# Minibinder mutations at the Cgi121 interface

The target is the Cgi121 subunit of the tRNA threonylcarbamoyladenosine modification (KEOPS) complex from Methanococcaceae.

Target sequence: MIIKGIRDAKVPDEIFKMGLEFQIINADLIATKTHILHSIYQAKTKNNISKNIWMEILLRASGQKQISNAIKVLGARKGNICVVCGDEKTFEQIKDIVKGLVDDSVLELNDEKEKKIREVFEINLHGKLIERVCEKIALIEVQ

Starting minibinder: ETLREAMALYYVFMREDAGLVEEKFEMLAAASDDEVEALKRELKKDPEFRELLERYRRLLRAFGGKDDDED

All structures and binding effects here are computed rather than measured, and may be mistaken.

## Around target H38 and Y41

Problem 1: Binder F25, on helix 2, rests against target L37, H38 and Y41. What does F25S do?

Solution: Predicted binding is far weaker, and the starting design is kept. The variant cannot be placed reliably on the target. Small, polar serine probably leaves bare a surface that the phenyl ring covers.

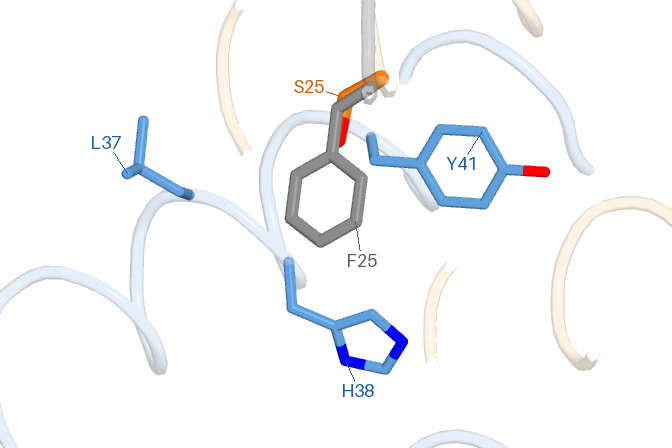
F25S overlaid on the earlier pose, with the old side chain gray, the new one orange, and target L37, H38 and Y41 blue. Each close-up shows one of several predicted models, with close polar atoms joined by dashes; a bond that most other predictions lack is treated as absent in the text.

Problem 2: F25Y adds a hydroxyl to the same ring beside target L37, H38 and Y41. How does it compare with the start?

Solution: It is a poorer predicted binder and is set aside. Binder Y25 keeps those neighbors and hydrogen bonds to target H38, which binder L9 now also touches. Stripping water from the hydroxyl may cost more than the new bond returns.

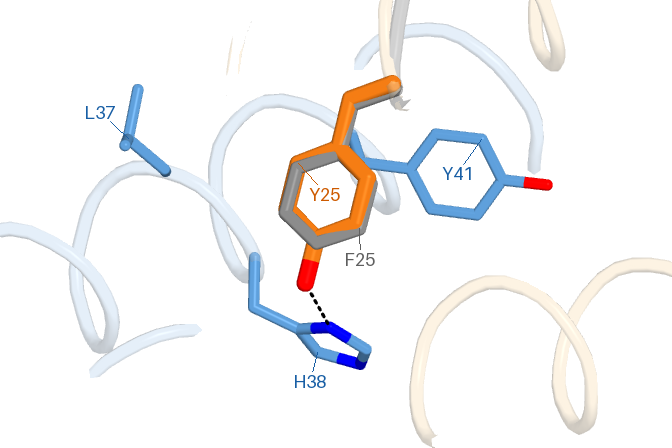
F25Y beside target L37, H38 and Y41.

Problem 3: Binder E5 hydrogen bonds to target H38, forms a salt bridge with K46 and touches A138. Binder L60 contacts target L139, which binder F63 only grazes. What follows from E5W+L60E+F63I?

Solution: The combination is predicted to be strongly deleterious and is dropped. No dependable bound arrangement emerges. Lost polar contacts and a charge beside a hydrophobic leucine are plausible causes, but this step cannot separate them.

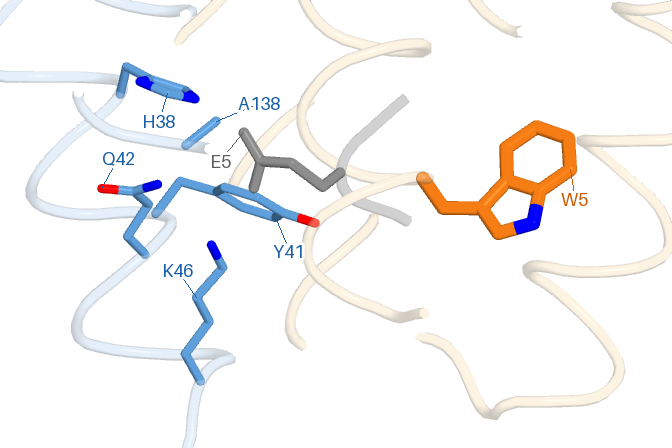
E5W superimposed on the earlier pose, with target H38, Y41, Q42, K46 and A138.

Problem 4: E5Y changes only that helix 1 glutamate, the partner of target H38, K46 and A138. What is its effect?

Solution: It is predicted to destabilize the complex greatly, so the start is retained. The binding geometry becomes uncertain. Tyrosine cannot form the salt bridge with target K46, and its bulk may suit this polar site badly.

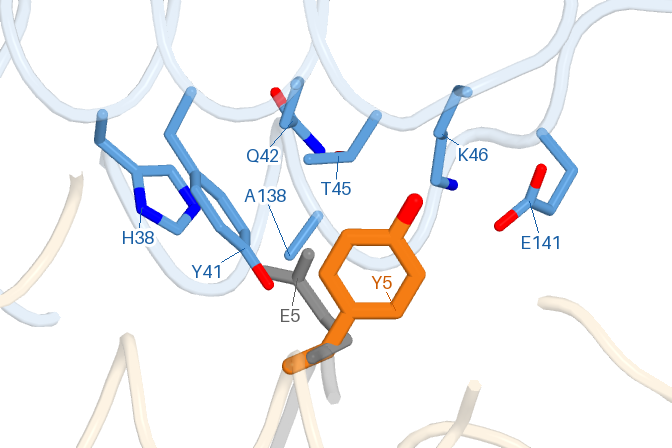
E5Y among target H38, Y41, Q42, T45, K46, A138 and E141.

Problem 5: Binder R4, on helix 1, only brushes target Y41. What happens when R4F puts an aromatic ring there?

Solution: The variant is a much poorer predicted binder, with no trustworthy placement, and is discarded. The arginine's faint contact does not explain so large a loss.

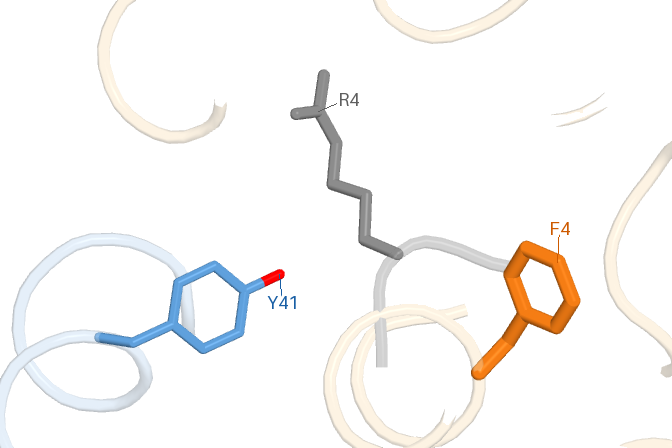
R4F laid onto the earlier pose near target Y41.

## Binder helices 2 and 4

Problem 6: Binder R55, on helix 4, forms a salt bridge with target E135 but lies near the positive target R132. How does the charge reversal R55E fare?

Solution: Predicted binding is much weaker, and arginine stays. New contacts cannot be assigned with confidence. Repulsion from target E135 likely outweighs any attraction to R132.

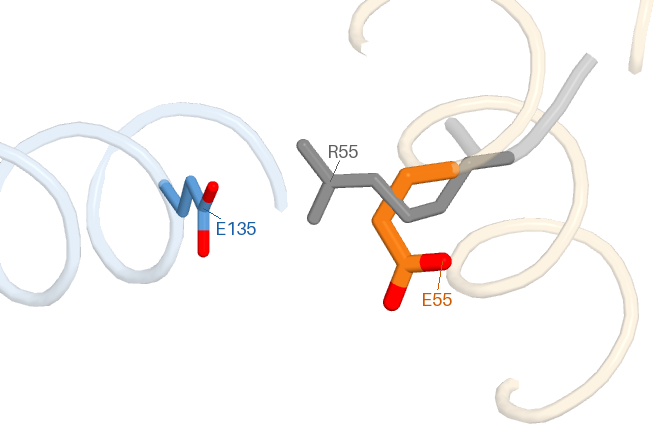
R55E with target E135.

Problem 7: Binder F25 meets target L37, H38 and Y41, binder A29 meets Y41, and binder L59 meets target L139. What does adding hydroxyl groups through F25Y+A29S+L59Y do?

Solution: The set is predicted to destabilize the complex severely and is not kept. Its bound position is unresolved. F25Y alone costs less, which suggests that A29S, L59Y or both add to the damage, perhaps by bringing polar groups into hydrophobic contacts.

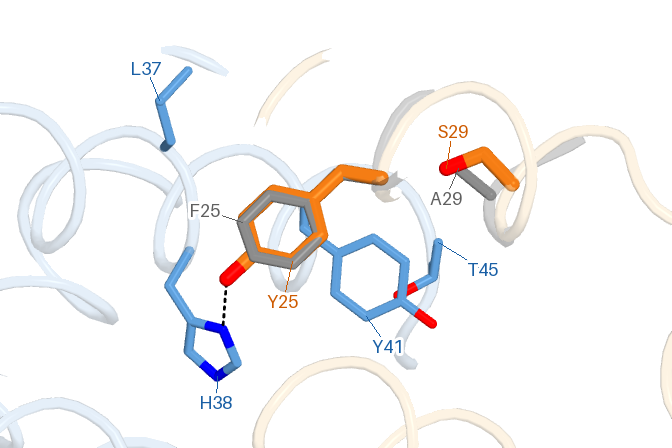
F25Y and A29S with target L37, H38, Y41 and T45.

Problem 8: Binder E22, L28 and L60 lie against target L37, Y41 and L139, respectively. What comes of E22H+L28E+L60I?

Solution: The result is a far poorer predicted binder with no convincing fit, so the start remains the best design so far. Swapping leucine for a charge beside target Y41 is one possible cause, though none of these mutations is tested alone.

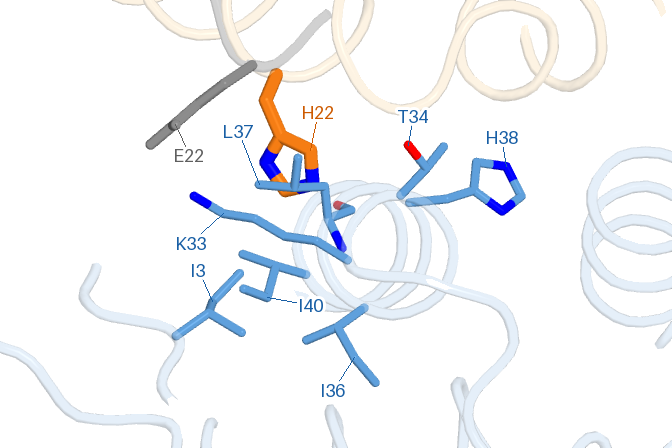
E22H overlaid on the earlier pose, with target I3, K33, T34, I36, L37, H38 and I40.

## Around target T34 and L37

Problem 9: Binder V12, on helix 1, sits against target T34 and C134. What is the effect of enlarging it with V12W?

Solution: The mutation is predicted to be highly deleterious, and valine is retained. No reliable complex is obtained. Tryptophan is probably too large for the space between these target residues.

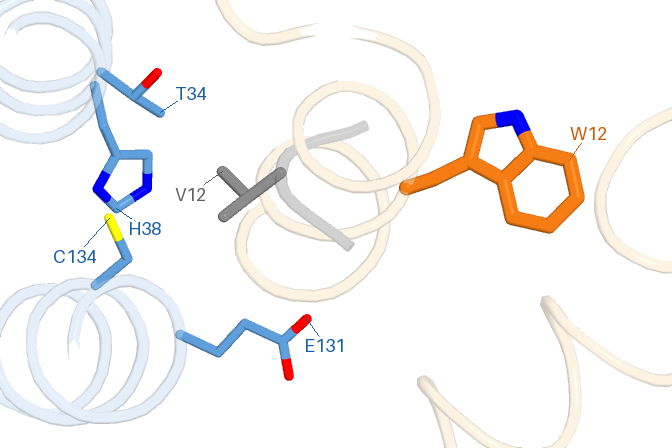
V12W superimposed on the earlier pose, with target T34, H38, E131 and C134.

Problem 10: F25I trades the ring facing target L37, H38 and Y41 for a branched hydrophobic side chain. How does the complex respond?

Solution: Predicted binding is far weaker, and the binder's placement is uncertain. F25 stays. Hydrophobicity alone seems insufficient, as isoleucine lacks the reach and flat face of a phenyl ring.

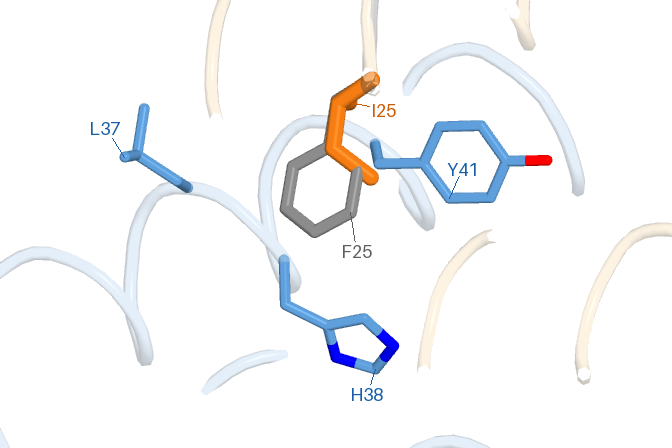
F25I beside target L37, H38 and Y41.

## Along the target helix bearing E131 and E135

Problem 11: Binder L52, on helix 4, makes no consistent contact with the target. What does shortening it with L52V do?

Solution: The variant is a better predicted binder and becomes the best design so far. Binder V52 has no lasting target contact either, but binder R55 now packs against target E135. The effect is presumably indirect, perhaps through a small shift of helix 4.

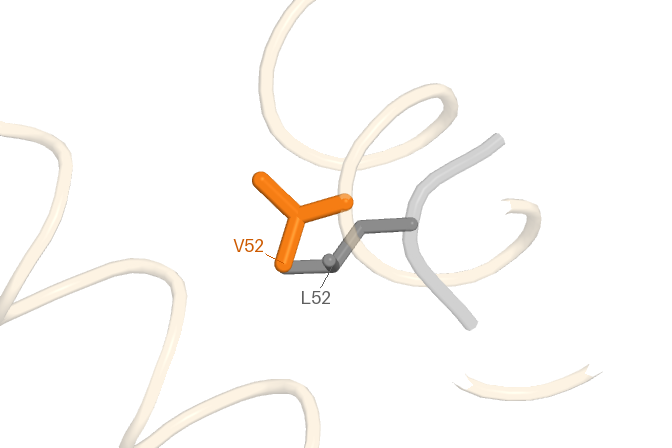
L52V, with no target residue near enough to be drawn.

Problem 12: In the L52V design, binder F13 on helix 1 lies against target E131 and E135. What does F13R change?

Solution: It is predicted to stabilize the complex and is carried forward with L52V. Binder R13 touches target E131 and forms a salt bridge with it, while binder V12 gains contacts with target I130 and E131. A positive side chain likely suits this acidic patch better than a nonpolar ring, despite the nearby target R132.

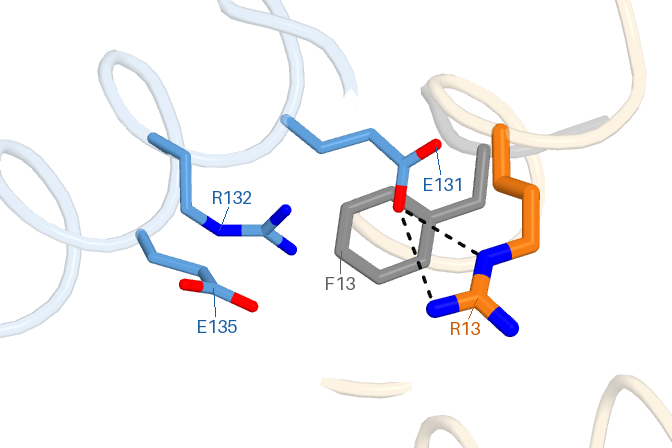
F13R with target E131, R132 and E135.

Problem 13: Binder Y56, on helix 4, covers target A138 and L139. How does Y56N compare with the best design so far?

Solution: Predicted binding is weaker, so tyrosine is kept. Binder N56 makes no sustained target contact, and is probably too short and polar for this hydrophobic surface.

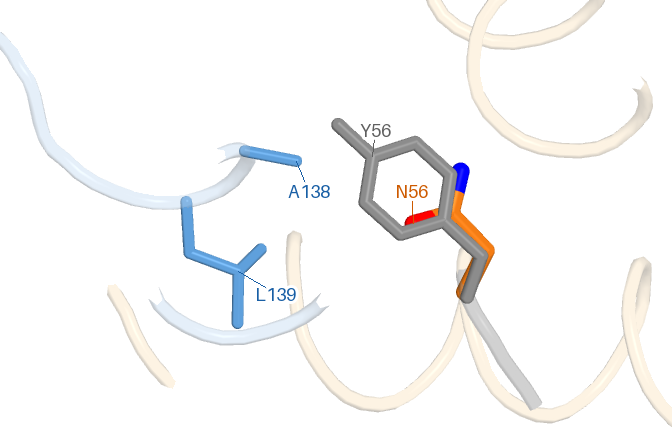
Y56N near target A138 and L139.

## From target L37 to K46

Problem 14: Binder E1 skims target K46, and binder E5 now hydrogen bonds to target H38 and Q42 while touching A138. Binder A29 meets target Y41. What does E1S+E5D+A29L do?

Solution: The combination is predicted to be beneficial and joins L52V+F13R. Binder S1 has no regular target partner, whereas binder D5 hydrogen bonds to target Q42 and forms a salt bridge with K46. Binder L29 reaches target K44 and T45 as well as Y41. Charge pairing and broader packing may both help, but no single mutation can be credited.

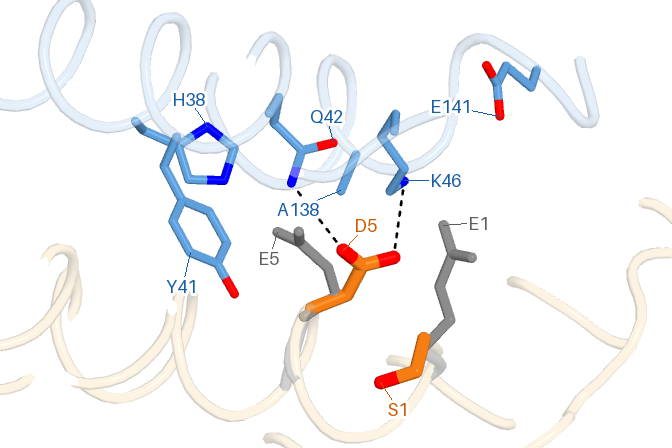
E5D and E1S with target H38, Y41, Q42, K46, A138 and E141.

Problem 15: Binder E22, on helix 2, leans on target L37. What happens when E22F replaces its charge with a ring?

Solution: The mutation is predicted to be about neutral and is not adopted. Binder F22 still contacts target L37, while the backbone hydrogen bonds linking binder V12 and R13 to target K128 disappear. Their loss may offset any hydrophobic gain.

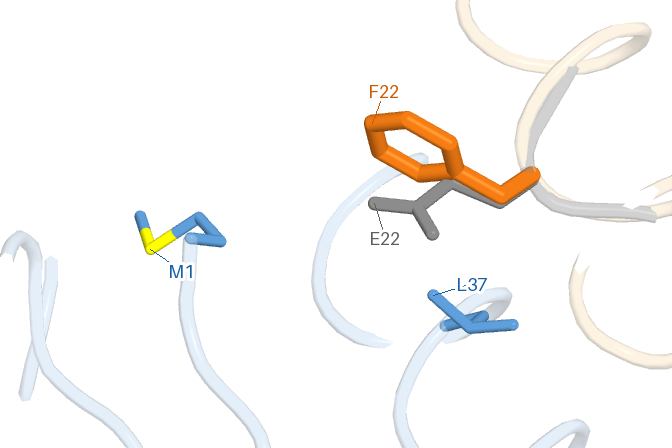
E22F with target M1 and L37.

Problem 16: E22L offers target L37 an aliphatic neighbor in place of the same glutamate. How does it fare?

Solution: Predicted binding is essentially unchanged, and E22 stays. Binder L22 touches target L37, and the same bonds to target K128 are lost. This position seems to tolerate quite different side chains.

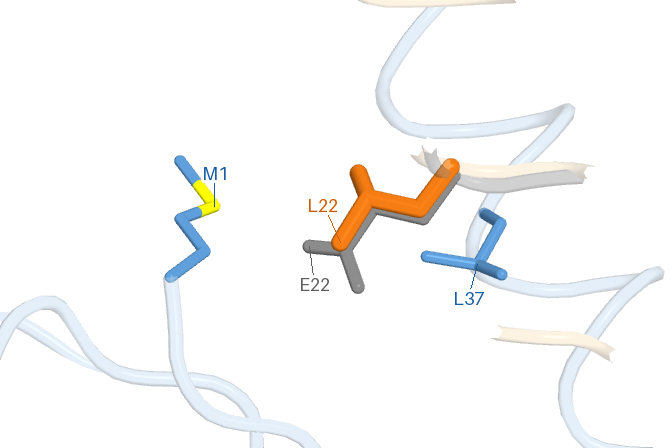
E22L beside target M1 and L37.

Problem 17: F25W enlarges the ring resting on target L37, H38 and Y41. What is the result?

Solution: This variant is a poorer predicted binder, so phenylalanine remains. Binder W25 has the same partners, and those contacts do not explain the decline. Together with the serine, isoleucine and tyrosine variants, it suggests a site matched to a plain phenyl ring.

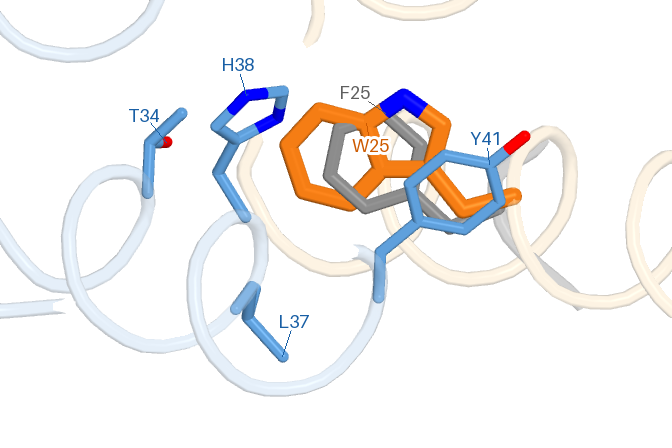
F25W with target T34, L37, H38 and Y41.

## Around target L139

Problem 18: Binder L59, on helix 4, now contacts target E135 and L139. What does trimming it with L59A do?

Solution: The change is predicted to be roughly neutral and is not carried forward. Binder A59 keeps only the contact with target L139. Binder R55 gains a salt bridge with target E131, and binder R13 no longer sits close to target R132. Better charge pairing may compensate for the reduced packing.

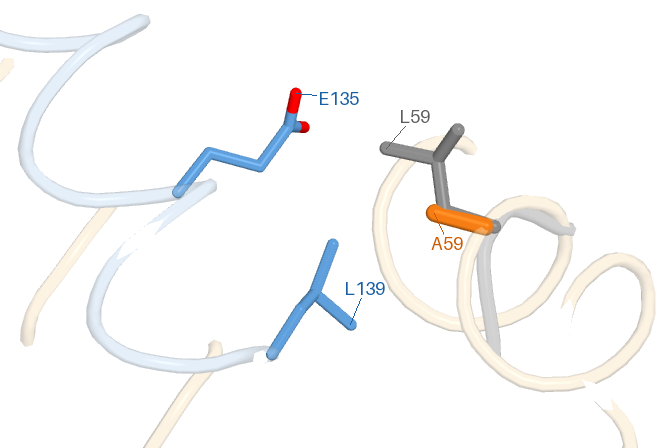
L59A with target E135 and L139.

## The interface as a whole

The best design overall comes from step 14. It carries E1S+E5D+F13R+A29L+L52V and is a far better predicted binder than the start.

Final sequence: STLRDAMALYYVRMREDAGLVEEKFEMLLAASDDEVEALKRELKKDPEFREVLERYRRLLRAFGGKDDDED

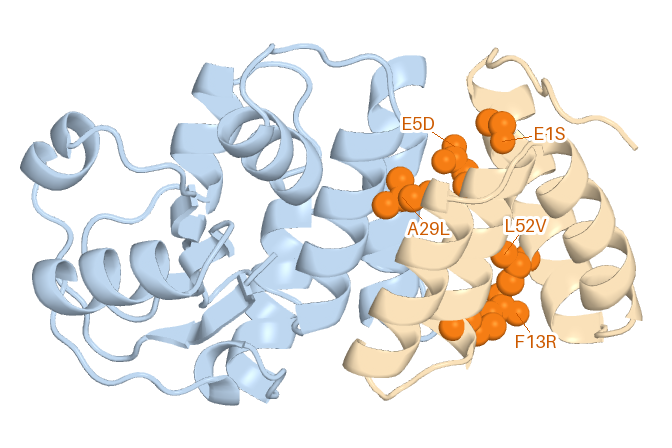
The whole final complex, with the target pale blue, the binder pale orange and side chains that differ from the start as orange spheres.

The predictions favor a closely fitted hydrophobic center. Binder position 25 does best as phenylalanine against target L37, H38 and Y41, with other rings costing less than serine or isoleucine. Binder position 12 favors compact valine over tryptophan beside target T34 and C134, and position 56 favors tyrosine over asparagine against target A138 and L139.

Around that center, they favor complementary charges: arginine at binder positions 13 and 55 for target E131 and E135, and an acidic residue at binder position 5 near target Q42 and K46. Valine at binder position 52 appears to help indirectly, while leucine at 29 is supported only as part of a combination. Binder positions 22 and 59 are more forgiving of the single mutations tried.

The predictions argue against bulky aromatics at binder positions 4, 5 and 12, and against a negative charge at 55. Keeping glutamate out of binder positions 28 and 60 also seems prudent, although that evidence comes only from combined mutations.